Minibinder variants against a sulfur carrier protein

The target is the molybdopterin synthase sulfur carrier subunit from Gammaproteobacteria.

Target sequence: MIKVVLFASLREALGKSEVEVSAEEVDRISDVISRLSQAHGDTWRESLTSENILVAINQNMVADDHPVTDGDEVAFFPPVTGG

Starting binder sequence: GPREAFEELLKSFPGKPLEEVLGVVQEWERTFEQLVKLEPENEAYKRMLENIRIHIAFLKEMLQ

Structure prediction before any mutation:
């Protein structure tokens, strides 16, 4: 299982703070997002693929479509616009 | 350890000058400073900010 954690406005917009995703045939962040979209609808894909979304794996920031493995915790953070 | 995490971070920026990497990581620092202000009891934001600052220190050391 891969644990997915949603923070701040993502948590509020999508209605969950965390969910689990099967690691079967999941190799990278884009695969995680596809599984979430299949389970919860296209709004999740739209939110999680929007520009400036930040991603961390196991509490370390990553960039690009970083690999994931079974047992990872994947966190999504929204962009913060201060004005 | 923290050096291993930093080396993994650098793999996200292949071929980029370290000054550009520092700029990106400093934008991450500003974002998490705002998140900590918004939710000061959120320990995950504080831990992320601490990790980001460790990476900034490594980058500044390499740039001298």

All structures and binding effects described here are computed predictions, and none has been measured.

Each variant is made from the baseline, the best design so far, which at first is the starting binder. Its W28, in helix 2, rests against target M61. Is W28M tolerated without loss of affinity? No, predicted affinity falls. The variant has no reliably modelled binding position, which suggests that a thin, flexible methionine cannot replace the broad tryptophan ring.

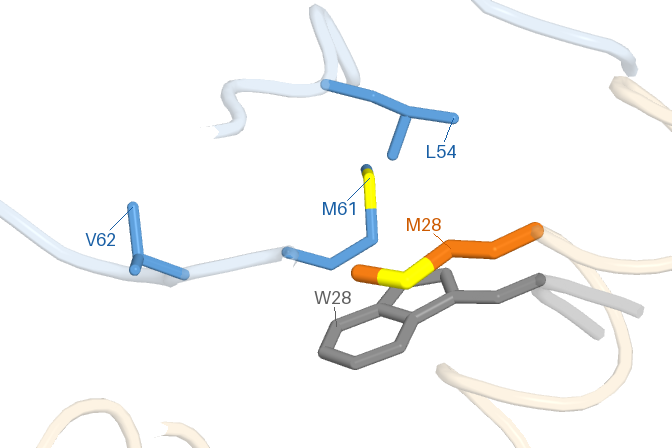
W28M with target L54, M61 and V62, showing the old side chain in gray, the new one in orange and target residues in blue. Throughout, dashed lines are the polar contacts of just the one model drawn; the discussion ignores those that don't recur across predictions.

Will W28F, which offers target M61 a smaller aromatic ring, let the binder engage the target more strongly? No, less strongly, according to the prediction. The binder's placement is again uncertain. Aromatic character alone seems insufficient, perhaps because phenylalanine covers less surface than tryptophan.

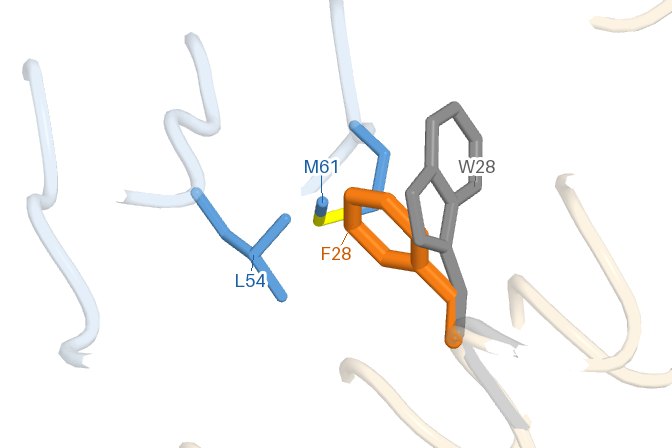
W28F, laid onto the baseline's pose, with target L54 and M61.

Binder Q34, in helix 2, lies against target V80. What's the binding outcome of Q34R? No meaningful shift is predicted, so Q34 stays. Arginine keeps the contact and adds hydrogen bonds to the backbone of target V80 and G82, but these may only repay the cost of immobilizing a long, well-hydrated side chain.

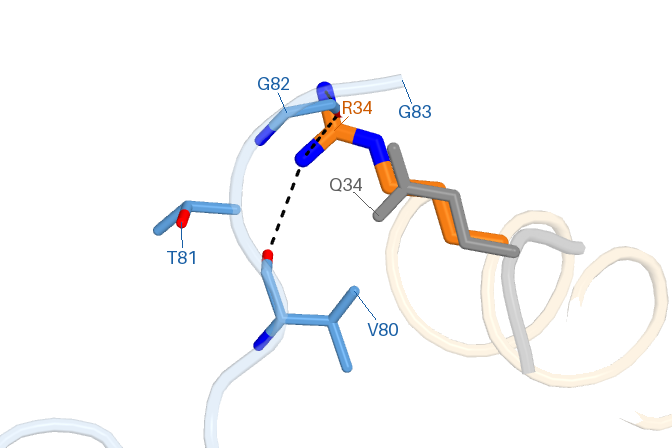
Q34R with target V80, T81, G82 and G83.

From helix 3, binder M48 reaches target A56, Q59, N60, M61 and F77. Is M48V tolerated without loss of affinity? Yes, and predicted affinity even improves, so M48V enters the baseline. Valine touches just target Q59 and M61, while binder N51 gains a hydrogen bond to target N60. The shorter side chain may let the helix settle more comfortably against this target loop.

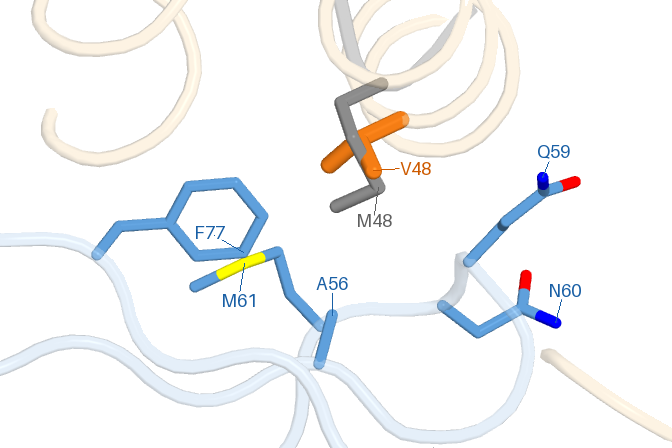
M48V with target A56, Q59, N60, M61 and F77.

Binder N51, in helix 3, now sits against target N60 and hydrogen-bonds to it and to the backbone of target Q59. Will N51L let the binder engage more strongly? No, about as strongly in the prediction, and N51 remains. Leucine touches target N60 but loses the hydrogen bonds. Elsewhere, binder A5's backbone bonds to target N60, and binder E8 touches and bonds to target H66, possibly offsetting the loss.

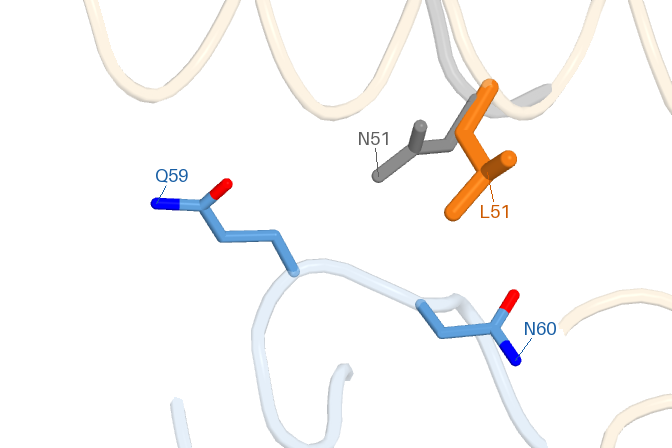
N51L with target Q59 and N60.

In helix 1, binder S12 touches target A63 and hydrogen-bonds to its backbone. What's the binding outcome of S12A? Computed binding hardly moves, and the baseline keeps serine. Alanine meets target A63 and D64 without the hydrogen bond, and binder W28 loses contact with target V62. The serine hydroxyl appears dispensable, perhaps because water is an equally good partner for that backbone.

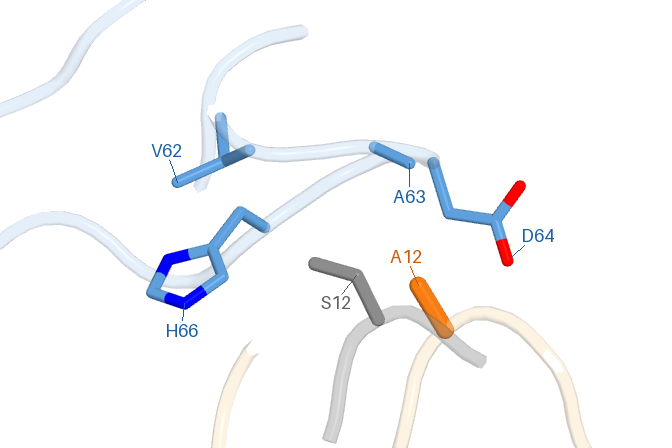
S12A with target V62, A63, D64 and H66.

Binder F32, in helix 2, nestles against target M61 and F77. Is F32W tolerated without loss of affinity? No, modelled affinity drops. Tryptophan reaches the same partners, but binder Q34 loses its contact with target V80. The larger ring probably nudges helix 2 away from its preferred position.

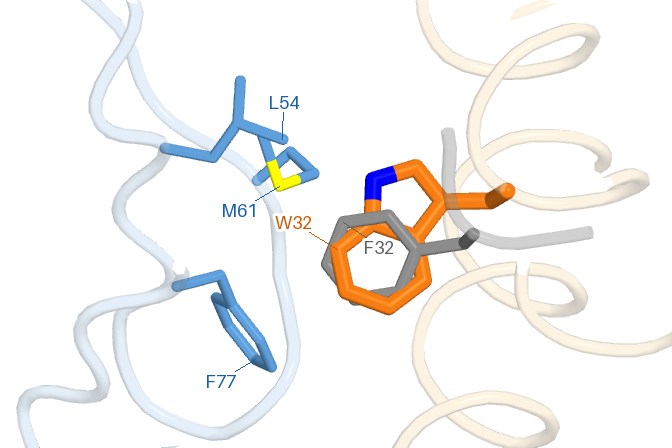
F32W with target L54, M61 and F77.

Will F32Y, adding a hydroxyl to the ring that meets target M61 and F77, let the binder engage more strongly? No, it is predicted to engage far less strongly, and F32 stays. No dependable bound arrangement emerges. A plausible reason is that the hydroxyl enters a snug, nonpolar site, where it would crowd its neighbors and shed water without gaining a partner.

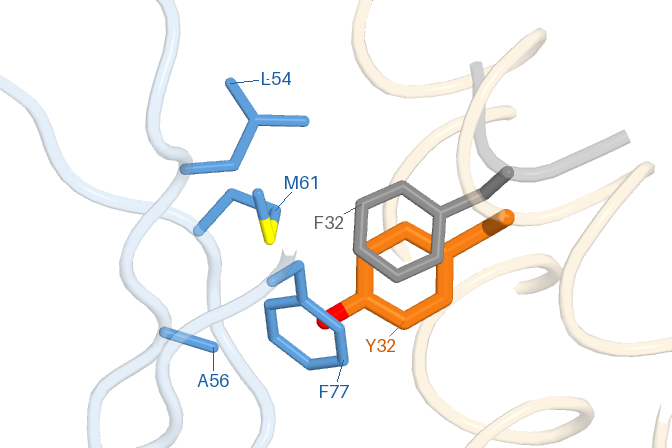
F32Y with target L54, A56, M61 and F77.

In the current baseline, binder W28 spans target M61, V62 and A63. What's the binding outcome of W28L? A large reduction in predicted binding. The complex is too uncertain to assign contacts. Leucine is hydrophobic, but its short, branched shape probably cannot cover this stretch of loop as a flat ring system does.

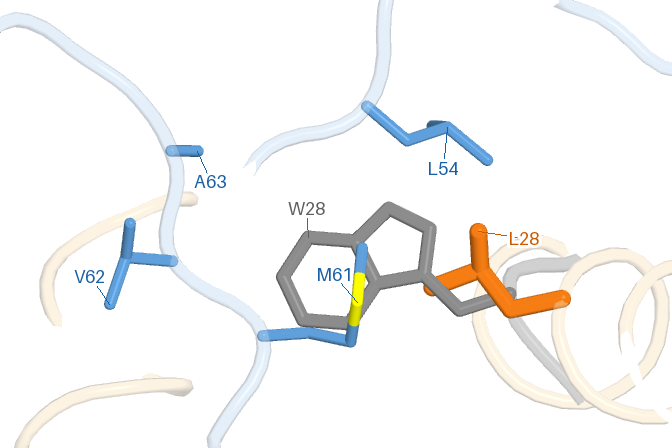
W28L with target L54, M61, V62 and A63.

Is W28Y, which puts another aromatic with a polar group beside the same target loop, tolerated without loss of affinity? No, computed affinity declines, and tryptophan is retained. Tyrosine contacts target L54 and M61 but gives up V62 and A63. Together with methionine, phenylalanine and leucine, it points to a need for tryptophan's particular size and shape.

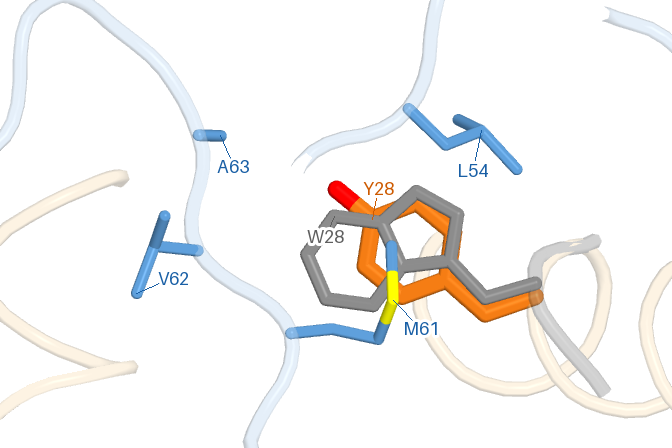
W28Y with target L54, M61, V62 and A63.

Binder R47, in helix 3, leans on target Q59. Will the charge reversal R47E let the binder engage more strongly? No, expected binding is about the same, and the baseline is unchanged. Glutamate only grazes target Q59, so neither that contact nor the positive charge seems to contribute much.

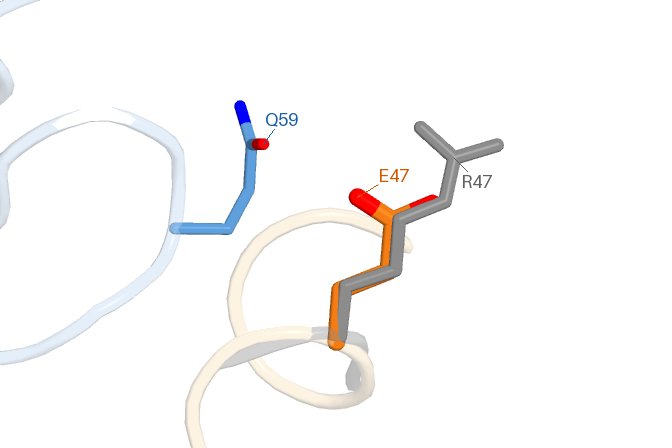
R47E with target Q59.

Binder V48 fits against target Q59 and M61. What's the binding outcome of V48W? A steep predicted reduction, so valine stays. The binder can no longer be placed with confidence. Since valine also outperforms methionine here, the likely explanation is limited space, with tryptophan holding helix 3 off the target.

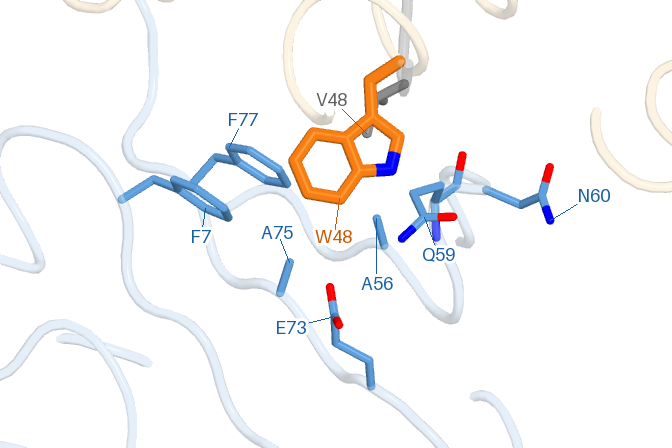
V48W with target F7, A56, Q59, N60, E73, A75 and F77.

Early in helix 3, binder A44 touches target F7. Is A44D tolerated without loss of affinity? Yes, with predicted affinity essentially unchanged, though it is not carried forward. Aspartate keeps the contact and adds a hydrogen bond to target Q59. The cost of partly stripping water from its charge may cancel that gain.

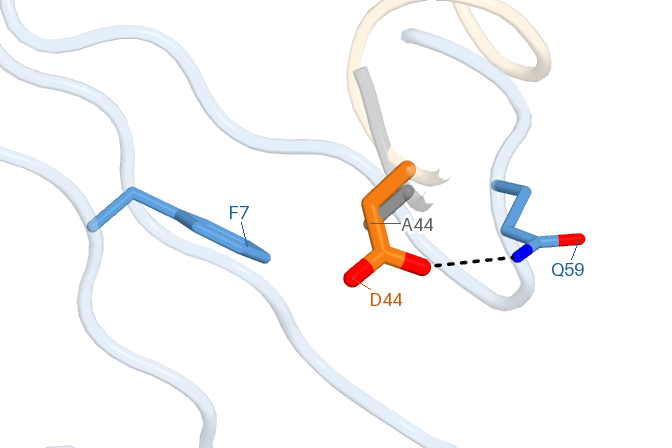
A44D with target F7 and Q59.

Binder F13, in a loop, rests on target A63. Will F13Y let the binder engage more strongly? No, about as strongly by prediction, and F13 is kept. Tyrosine still meets target A63. Binder A5 gains contact with target N60 while binder S12 loses its packing and hydrogen bond with target A63, apparently an even trade.

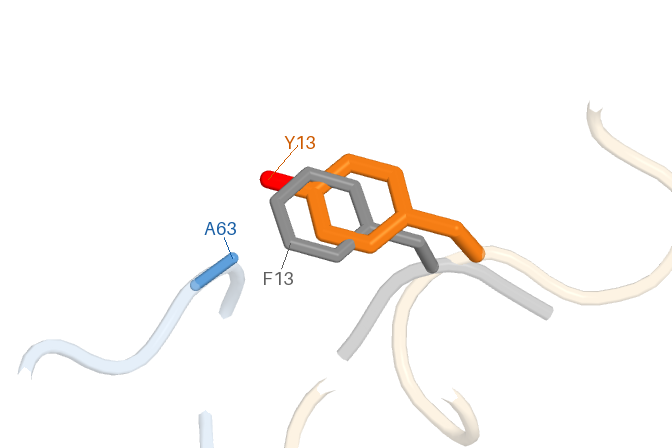
F13Y with target A63.

In the loop before helix 3, binder N42 only brushes target F7. What's the binding outcome of N42E? A predicted improvement, and the mutation joins M48V in the baseline. Glutamate makes fuller contact with target F7, probably because its extra methylene reaches the ring. Its negative charge may also suit nearby target R11.

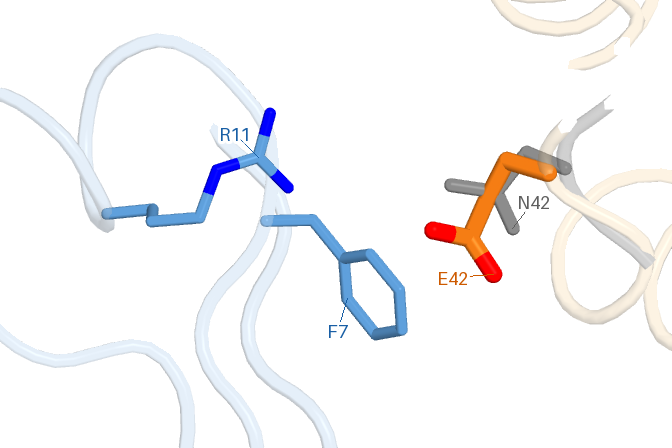
N42E with target F7 and R11.

Binder L35, in helix 2, makes a hydrophobic contact with target V80. Is L35K tolerated without loss of affinity? Yes, and modelled affinity even rises, making this variant the baseline. Lysine keeps that contact and hydrogen-bonds to the backbone of target P78, although binder T31 parts from target L54. Lysine's hydrocarbon stem probably stands in for leucine while its amino tip reaches a backbone carbonyl.

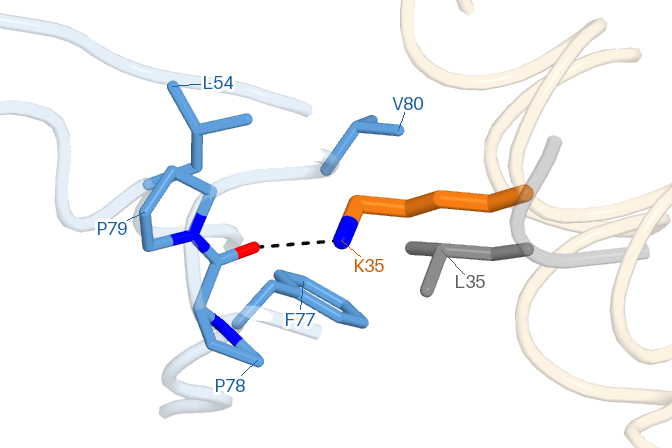
L35K with target L54, F77, P78, P79 and V80.

Binder E50, in helix 3, has no consistent partner on the target. Will E50K let the binder engage more strongly? No, computed binding is about as strong, and E50 remains. Lysine finds no lasting partner either, and binder T31 loses contact with target V80. Charge seems to matter little at this position away from the interface.

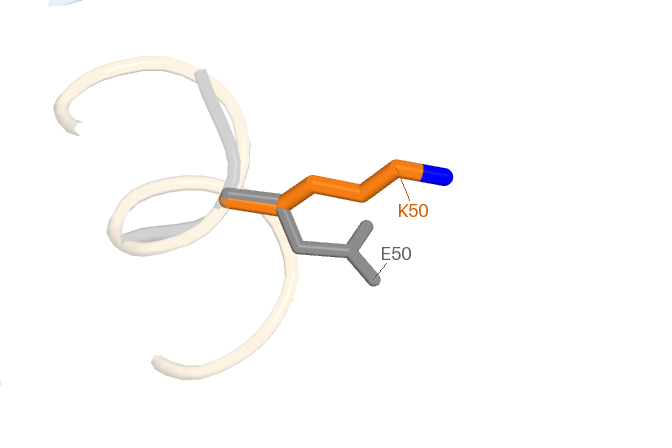
E50K, with no target residue close enough to be drawn.

In helix 1, binder L9 lightly touches target M61 and V62. What's the binding outcome of L9M? An improvement in predicted binding, and the mutation is carried forward. Methionine makes only glancing contact with target M61 and H66, so the contacts do not explain the gain.

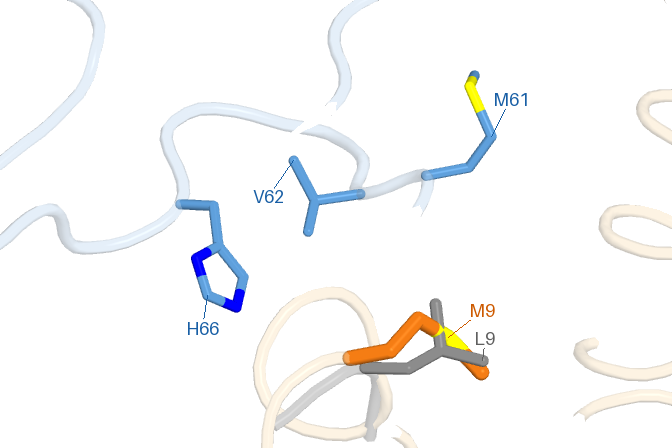
L9M with target M61, V62 and H66.

The best design overall is L9M/L35K/N42E/M48V. It has a confidently modelled interface and is predicted to bind far better than the starting binder.

Final binder sequence: GPREAFEEMLKSFPGKPLEEVLGVVQEWERTFEQKVKLEPEEEAYKRVLENIRIHIAFLKEMLQ

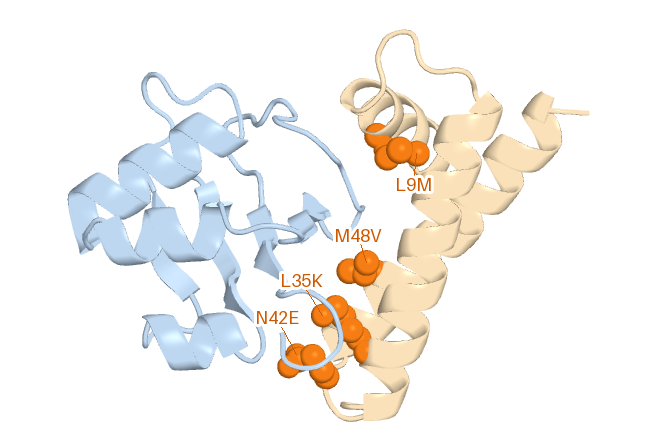
The whole final complex, with the target pale blue, the binder pale orange and the side chains changed by L9M/L35K/N42E/M48V as orange spheres.

The predictions favor a binder that covers target M61 and its surroundings with closely fitted hydrophobic side chains. Binder positions 28, 32 and 48 appear to carry this interface. Among the residues tried, position 28 needs tryptophan across target M61, V62 and A63, position 32 needs phenylalanine against target M61 and F77, and position 48 does best with compact valine beside target Q59 and M61. Binder Y45, on target F7 and F77, and binder I52, on target M61, extend this surface, but their preferences are untested.

Around that center, the predictions favor long side chains that combine a hydrocarbon stem with a charged tip. In the final model, binder K35 hydrogen-bonds to the backbone of target P78, while binder E42 lies against target F7 and forms a salt bridge with target R11, the partner of binder E39 in the starting design. Methionine is preferred to leucine at binder position 9, for no clear structural reason.

The mutations tried at binder positions 12, 13, 34, 44, 47, 50 and 51 make little predicted difference, even when they add hydrogen bonds or reverse a charge. The changes to avoid, by these predictions, are a smaller side chain at binder position 28, a larger or hydroxyl-bearing ring at 32, and bulk at 48.